# Side-chain changes in a minibinder against the methyltransferase RsmD

The target was RsmD from Eubacteriales, the enzyme that methylates N2 of guanine 966 in 16S rRNA. The site consisted of an exposed β-strand edge and the helices on either side of it.

Target sequence: MRIIAGCWKGRNLVSLKGSSTRPTYDRIKEAMFNILQGYIPDSLVLDLFAGTGNLGLEALSRGCKKVVFVEKNPRAVRVLNKNRSNLGCLNQSHVICDDVFRVIRYLSGKERFDLIFADPPYDKGLEILVLNAIAENDILQPQGIIVLEHSSKVDQPDEVENIKKIQTRKYGSTSISFFRKSRSDDNI

Starting minibinder, 65 residues: PLMLAIFIDKKGEAFYFSVDEEGKPSLEKIDGLEEDPILPLNDNDTEEQVDEDIEAFEKYKKEVE

All structures and binding outcomes described here were computed rather than measured, so however reasonable they look, they remain predictions.

In the starting model, the binder's first strand paired with the target's strand at Val95 and Cys97. The binder's helix lay against target Pro74, Arg75 and Arg78, while its strands reached target Arg102 and Tyr106. Each trial changed the best design so far, called the incumbent, and was compared with it.

## Trial 1: I54E

I54E scored below the starting design and was dropped. Ile54, in the binder's helix, had rested against target Pro74 and Arg75, whereas the glutamate variant could not be placed reliably. An acid beside an arginine may look attractive, but the proline ring and the arginine's hydrocarbon stem probably favored a nonpolar partner.

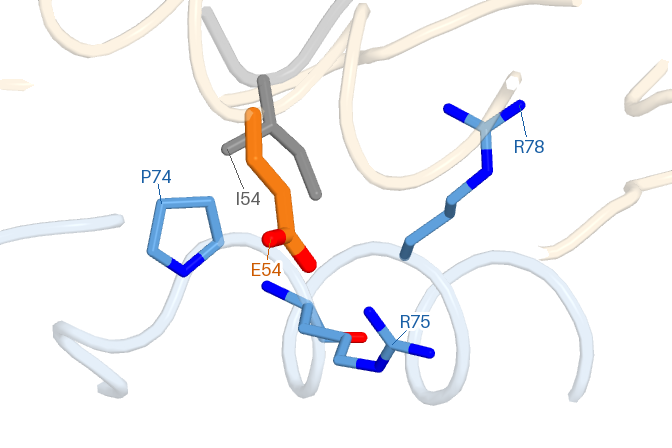
I54E beside target Pro74, Arg75 and Arg78, with the old side chain in gray, the new one in orange and target residues in blue. In every panel, a dashed line is a polar contact in that particular model; some don't hold up in repeat predictions, and the text doesn't count them.

## Trial 2: F7N

Predicted affinity fell sharply with F7N. Phe7, on the binder's first strand, had only grazed target Cys97 and Asp98, yet the variant had no dependable bound model. Such light contact did not explain the loss. The ring may have supported the binder's own fold, and asparagine is also a poor strand former.

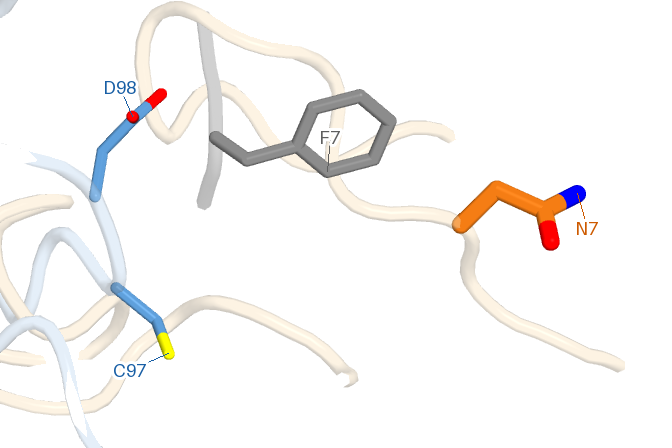
F7N laid onto the earlier design's pose, near target Cys97 and Asp98.

## Trial 3: I8E

I8E made a far poorer predicted binder. Ile8, also on the first strand, had nestled among target Ile96, Asp98, Arg102 and Tyr106, with a backbone hydrogen bond to Asp98. No convincing complex emerged with glutamate, plausibly because it put a negative charge in a partly nonpolar patch next to another acid.

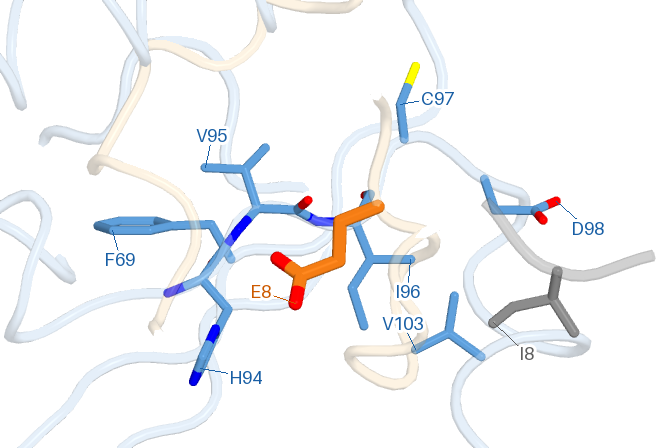
I8E superimposed on the earlier pose, with target residues including Ile96, Asp98 and Val103.

## Trial 4: D36W

D36W scored about level with the incumbent and was not kept. Binder loop residue Asp36 had both touched and hydrogen-bonded to target His94. Tryptophan kept the contact without the bond, while binder Ile8 lost its packing against target Asp98, and binder Leu33 against target Ile96. The aspartate seemed replaceable, but extra bulk offered no net advantage.

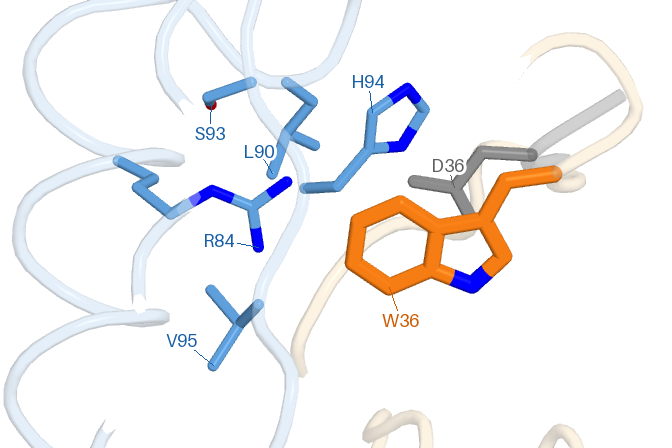
D36W with target His94 and nearby Arg84, Leu90, Ser93 and Val95.

## Trial 5: E47I

A large predicted loss followed E47I. Glu47, in the binder's helix, had formed a salt bridge with target Lys17, and with isoleucine the binding arrangement became uncertain. Losing the charge pair could have contributed, as could putting a β-branched hydrophobic residue near the start of the helix.

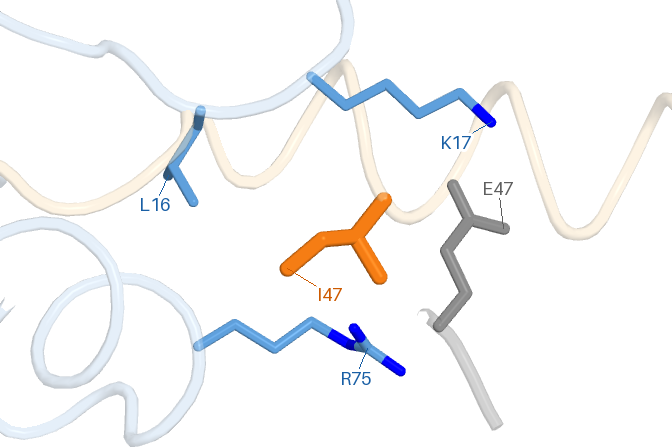
E47I overlaid on the earlier pose, beside target Leu16, Lys17 and Arg75.

## Trial 6: E65Y

E65Y left predicted affinity essentially unchanged, so the incumbent stayed. The binder's last residue, Glu65, had only brushed target Arg102, whereas tyrosine lay against that arginine and hydrogen-bonded to it. Elsewhere, binder Ile38 lost contact with target Asn91. The effects may have cancelled, or a contact from a mobile chain end may have been worth little.

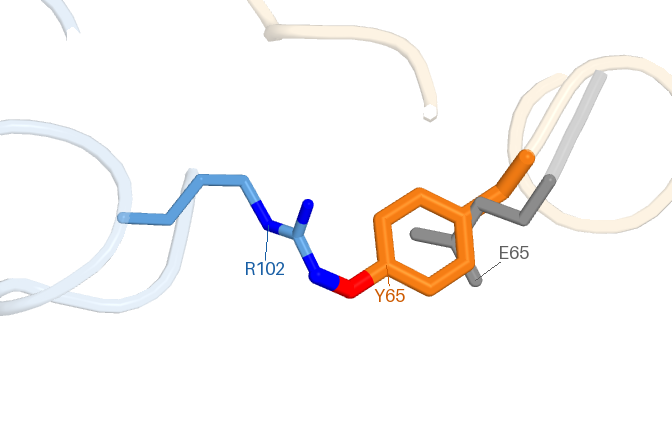
E65Y next to target Arg102.

## Trial 7: I8K

With I8K, the design scored below the incumbent. Lysine gave no trustworthy placement to set against isoleucine's fit among target Ile96, Asp98, Arg102 and Tyr106. The penalty was milder than for glutamate, perhaps because lysine has a longer hydrocarbon stem, but both results suggested that this strand position disfavored charge.

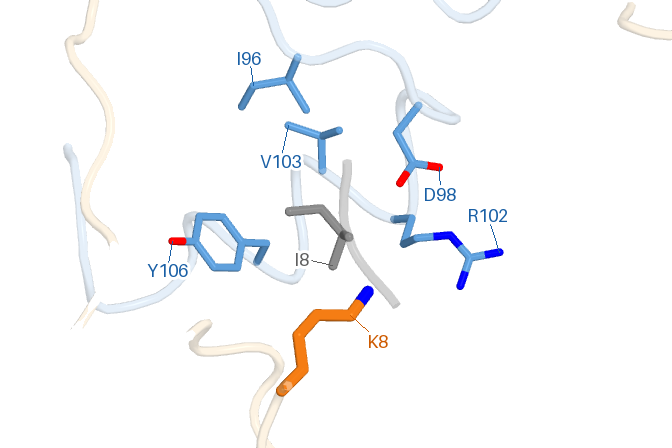
I8K laid onto the earlier pose, among target Ile96, Asp98, Arg102, Val103 and Tyr106.

## Trial 8: D9N

D9N produced a large predicted gain and became the incumbent. At this position on the binder's first strand, aspartate and asparagine alike made only glancing contact with target Arg102. Binder Ile8 even lost packing against target Ile96 and Asp98, as did binder Phe57 against target Pro74, so the contacts did not account for the gain.

One possibility was electrostatic. The adjacent binder backbone bonded to target Asp98, and a neutral amide of similar size could have eased repulsion from that acid.

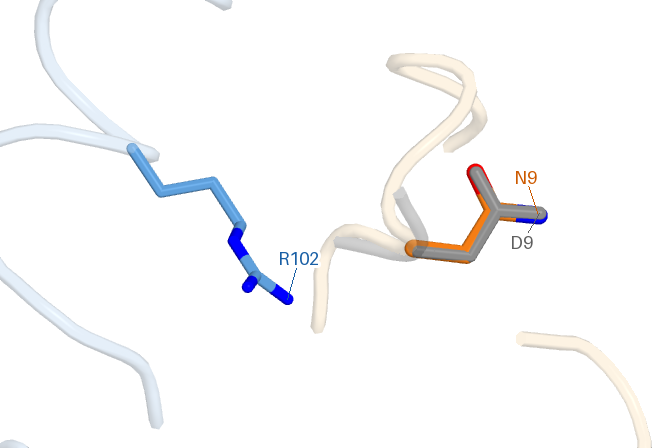
D9N alongside target Arg102.

## Trial 9: I6K

I6K made no appreciable difference to predicted affinity and was set aside. Binder Ile6 had supplied the backbone pairing with target Val95 and Cys97 while leaning on Ile96. Lysine preserved the pairing and exchanged the Ile96 contact for a hydrogen bond to target His94.

Among other shifts, binder Asp43 gained a salt bridge to target Lys82, and binder Leu33 lost packing against His94. The tolerance probably arose because this position worked mainly through its backbone.

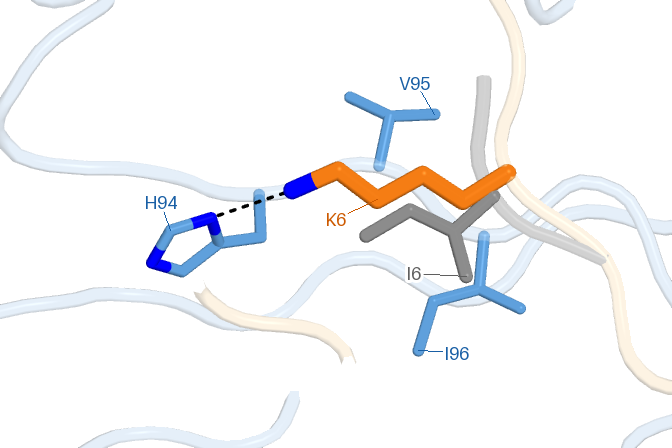
I6K against target His94, Val95 and Ile96.

## Trial 10: E34L

The E34L variant was a poorer predicted binder than the incumbent. Binder loop residue Glu34 had made a backbone hydrogen bond to target His94, while leucine instead rested against target Lys66. The loop may have shifted, and a nonpolar side chain presumably complemented that lysine less well than an acid did.

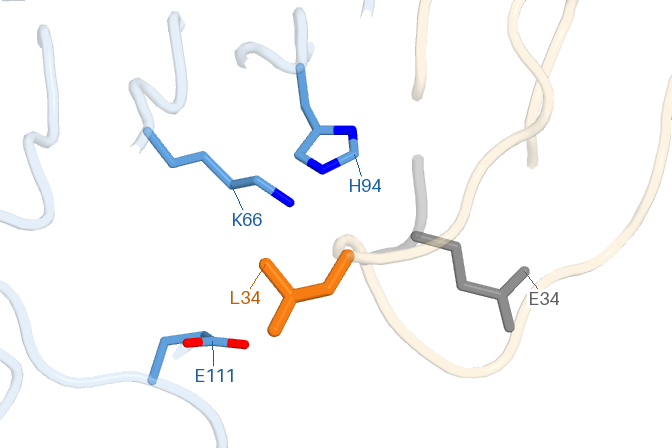
E34L near target Lys66, His94 and Glu111.

## Trial 11: G12V

G12V scored far below the incumbent. Gly12, on the binder's second strand, had scarcely reached target Tyr106, and the valine variant had no well-defined position on the target. Glycine fits tight spaces and adopts backbone angles that valine resists, and either property could have mattered so near the turn between the strands.

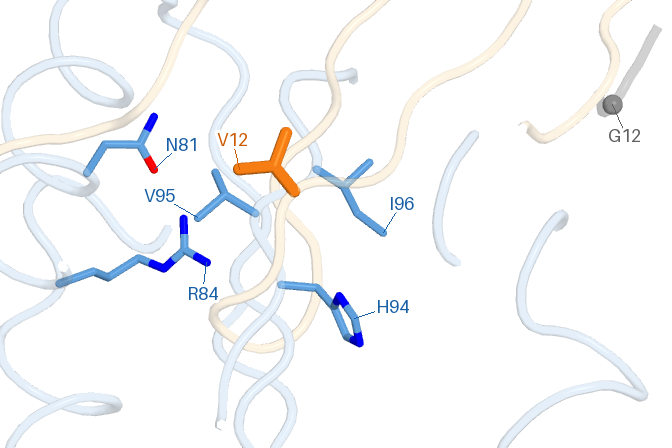
G12V superimposed on the earlier pose, with target Asn81, Arg84, His94, Val95 and Ile96.

## Trial 12: I54M

Predicted affinity fell with I54M. Methionine kept this helix position's contacts with target Pro74 and Arg75, and binder Ile8 gained one with target Val103. However, binder Lys61 lost its salt bridge to target Asp98, although it also moved clear of the like-charged Arg102. Together with I54E, this suggested that isoleucine's shape mattered as well as its nonpolar character.

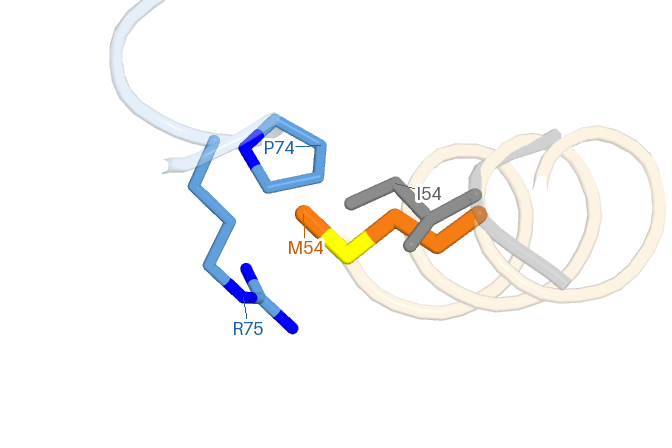
I54M facing target Pro74 and Arg75.

## Trial 13: L4V/N9D/E34D

The combination L4V/N9D/E34D brought a large predicted loss. In the binder's N-terminal loop, Val4 retained leucine's backbone hydrogen bond to target Asn81. Binder Asp9 still only skimmed target Arg102, and binder Asp34 lost the backbone bond to target His94 without finding a steady replacement.

Reversing D9N was the likeliest cause, since that change had mattered so much alone, but this trial could not separate its effect from those of the loop changes.

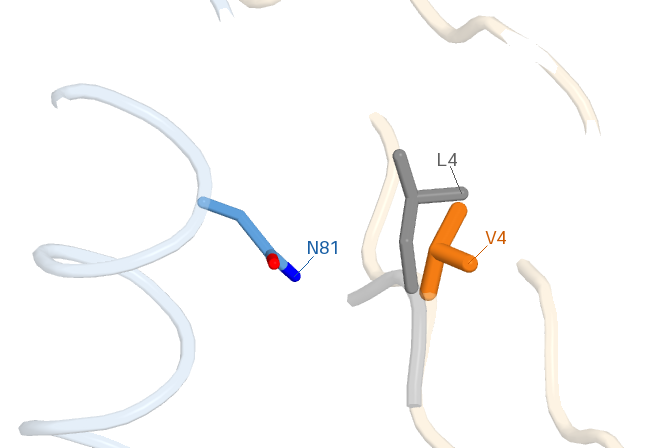
The L4V change beside target Asn81.

## Trial 14: G12I

G12I yielded a much poorer predicted binder. As with valine, a design in which Gly12 lightly touched target Tyr106 gave way to one that could not be positioned with confidence. This strengthened the inference that the second strand had no room or suitable geometry here for a β-branched residue. Smaller replacements were not tested.

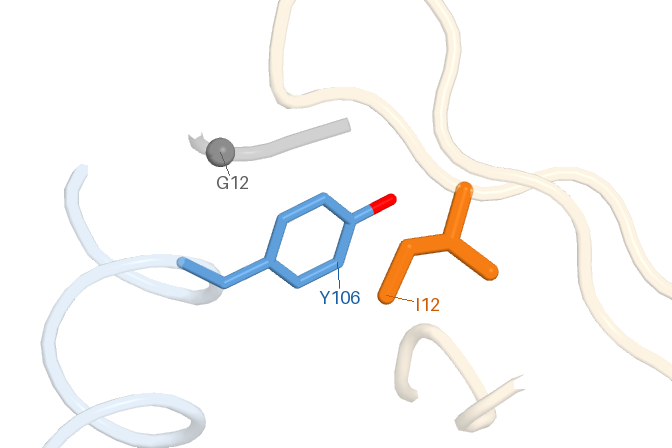
G12I overlaid on the earlier pose, next to target Tyr106.

## Trial 15: G32S

Predicted affinity rose with G32S, which joined D9N in the incumbent. This binder loop position made only marginal contact with target Tyr106 before and after. The new interaction appeared elsewhere, as a salt bridge between binder Asp53 and target Arg78. Serine may have restrained the loop and adjusted how the binder sat, though the local contacts gave no direct explanation.

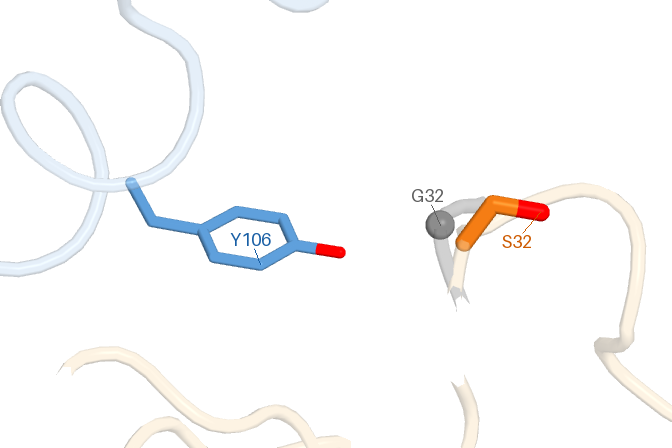
G32S near target Tyr106.

## Trial 16: L4S/D36V/D53Y

L4S/D36V/D53Y scored far above the incumbent and was carried forward whole. Binder Ser4 kept the backbone hydrogen bond to target Asn81. Loop residue Val36 gave up aspartate's interactions with target His94, and helix residue Tyr53 gave up the salt bridge to target Arg78, leaving neither in steady contact.

Meanwhile, binder Leu2 settled against target Arg78 and Lys82 and moved its backbone hydrogen bond from Arg78 to Asn81, and binder Leu41 lost packing against target Ser85. A better-seated N-terminus was a plausible source of the predicted gain, but no single change could be credited.

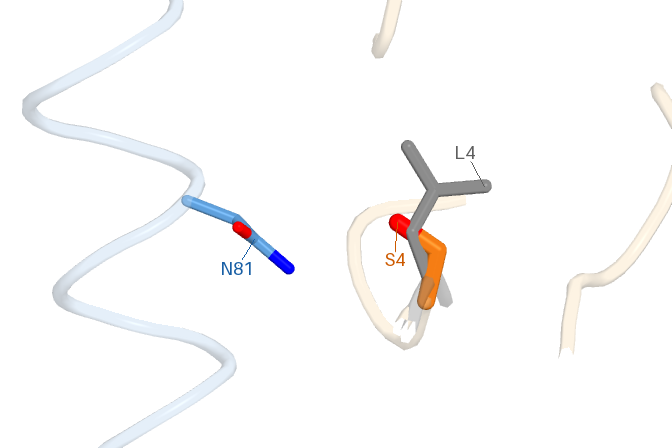
The L4S change beside target Asn81.

## Trial 17: M3F

M3F gave neither a predicted gain nor a loss, and the incumbent stood. Met3, in the binder's N-terminal loop, had touched target Pro74, while phenylalanine spread across Pro74, Val77 and Arg78. As with E65Y, extra contact near a chain end apparently added little.

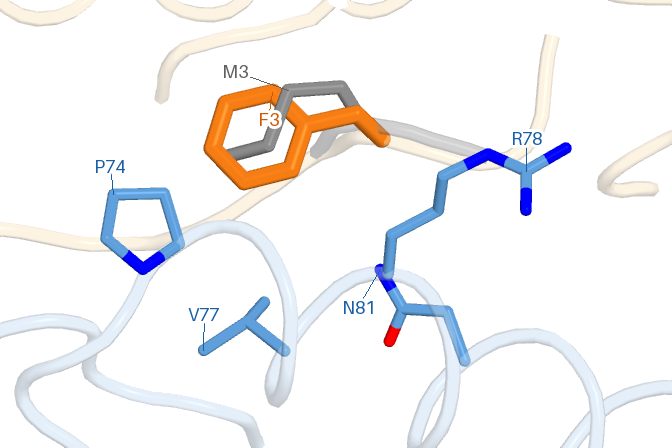
M3F with target Pro74, Val77, Arg78 and Asn81.

## The resulting design

The best design carried L4S/D9N/G32S/D36V/D53Y and was a far better predicted binder than the start, with a confidently modelled interface.

Final sequence: PLMSAIFINKKGEAFYFSVDEEGKPSLEKIDSLEEVPILPLNDNDTEEQVDEYIEAFEKYKKEVE

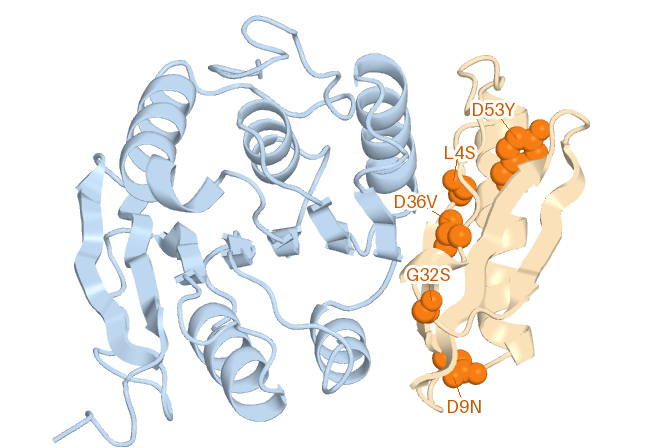
The whole final complex, with the target in pale blue, the binder in pale orange and side chains that differ from the start as orange spheres.

## What this target wants from a binder

The predictions favored a paired strand flanked by nonpolar side chains. Binder position 6 provided backbone bonds to target Val95 and Cys97 and accepted either isoleucine or lysine. Position 8, facing target Arg102 and Tyr106, preferred isoleucine to either charge. In the helix, Ile54 and Phe57 covered target Pro74, with isoleucine preferred even to methionine at 54. Binder Leu2, Leu33, Ile38 and Leu41 extended the nonpolar contact in the final model.

Around these, the models favored complementary charges. Binder Glu34, Asp43, Asp45 and Asp51 met the basic target residues Lys66, Arg75, Arg78 and Lys82, and binder Lys61 paired with target Asp98. Acids were not favored everywhere, however: position 9 did much better as asparagine, and those at 36 and 53 were dispensable in the final combination.

The predictions argued against replacing binder Glu34 or Glu47 with aliphatic residues, putting β-branched residues at Gly12, or trading Phe7 for asparagine, and they gave no reward for aromatics at 3, 36 or 65. They favored keeping Phe7, Asn9, Gly12 and Ser32, all of which mattered to predicted affinity despite hardly contacting the target.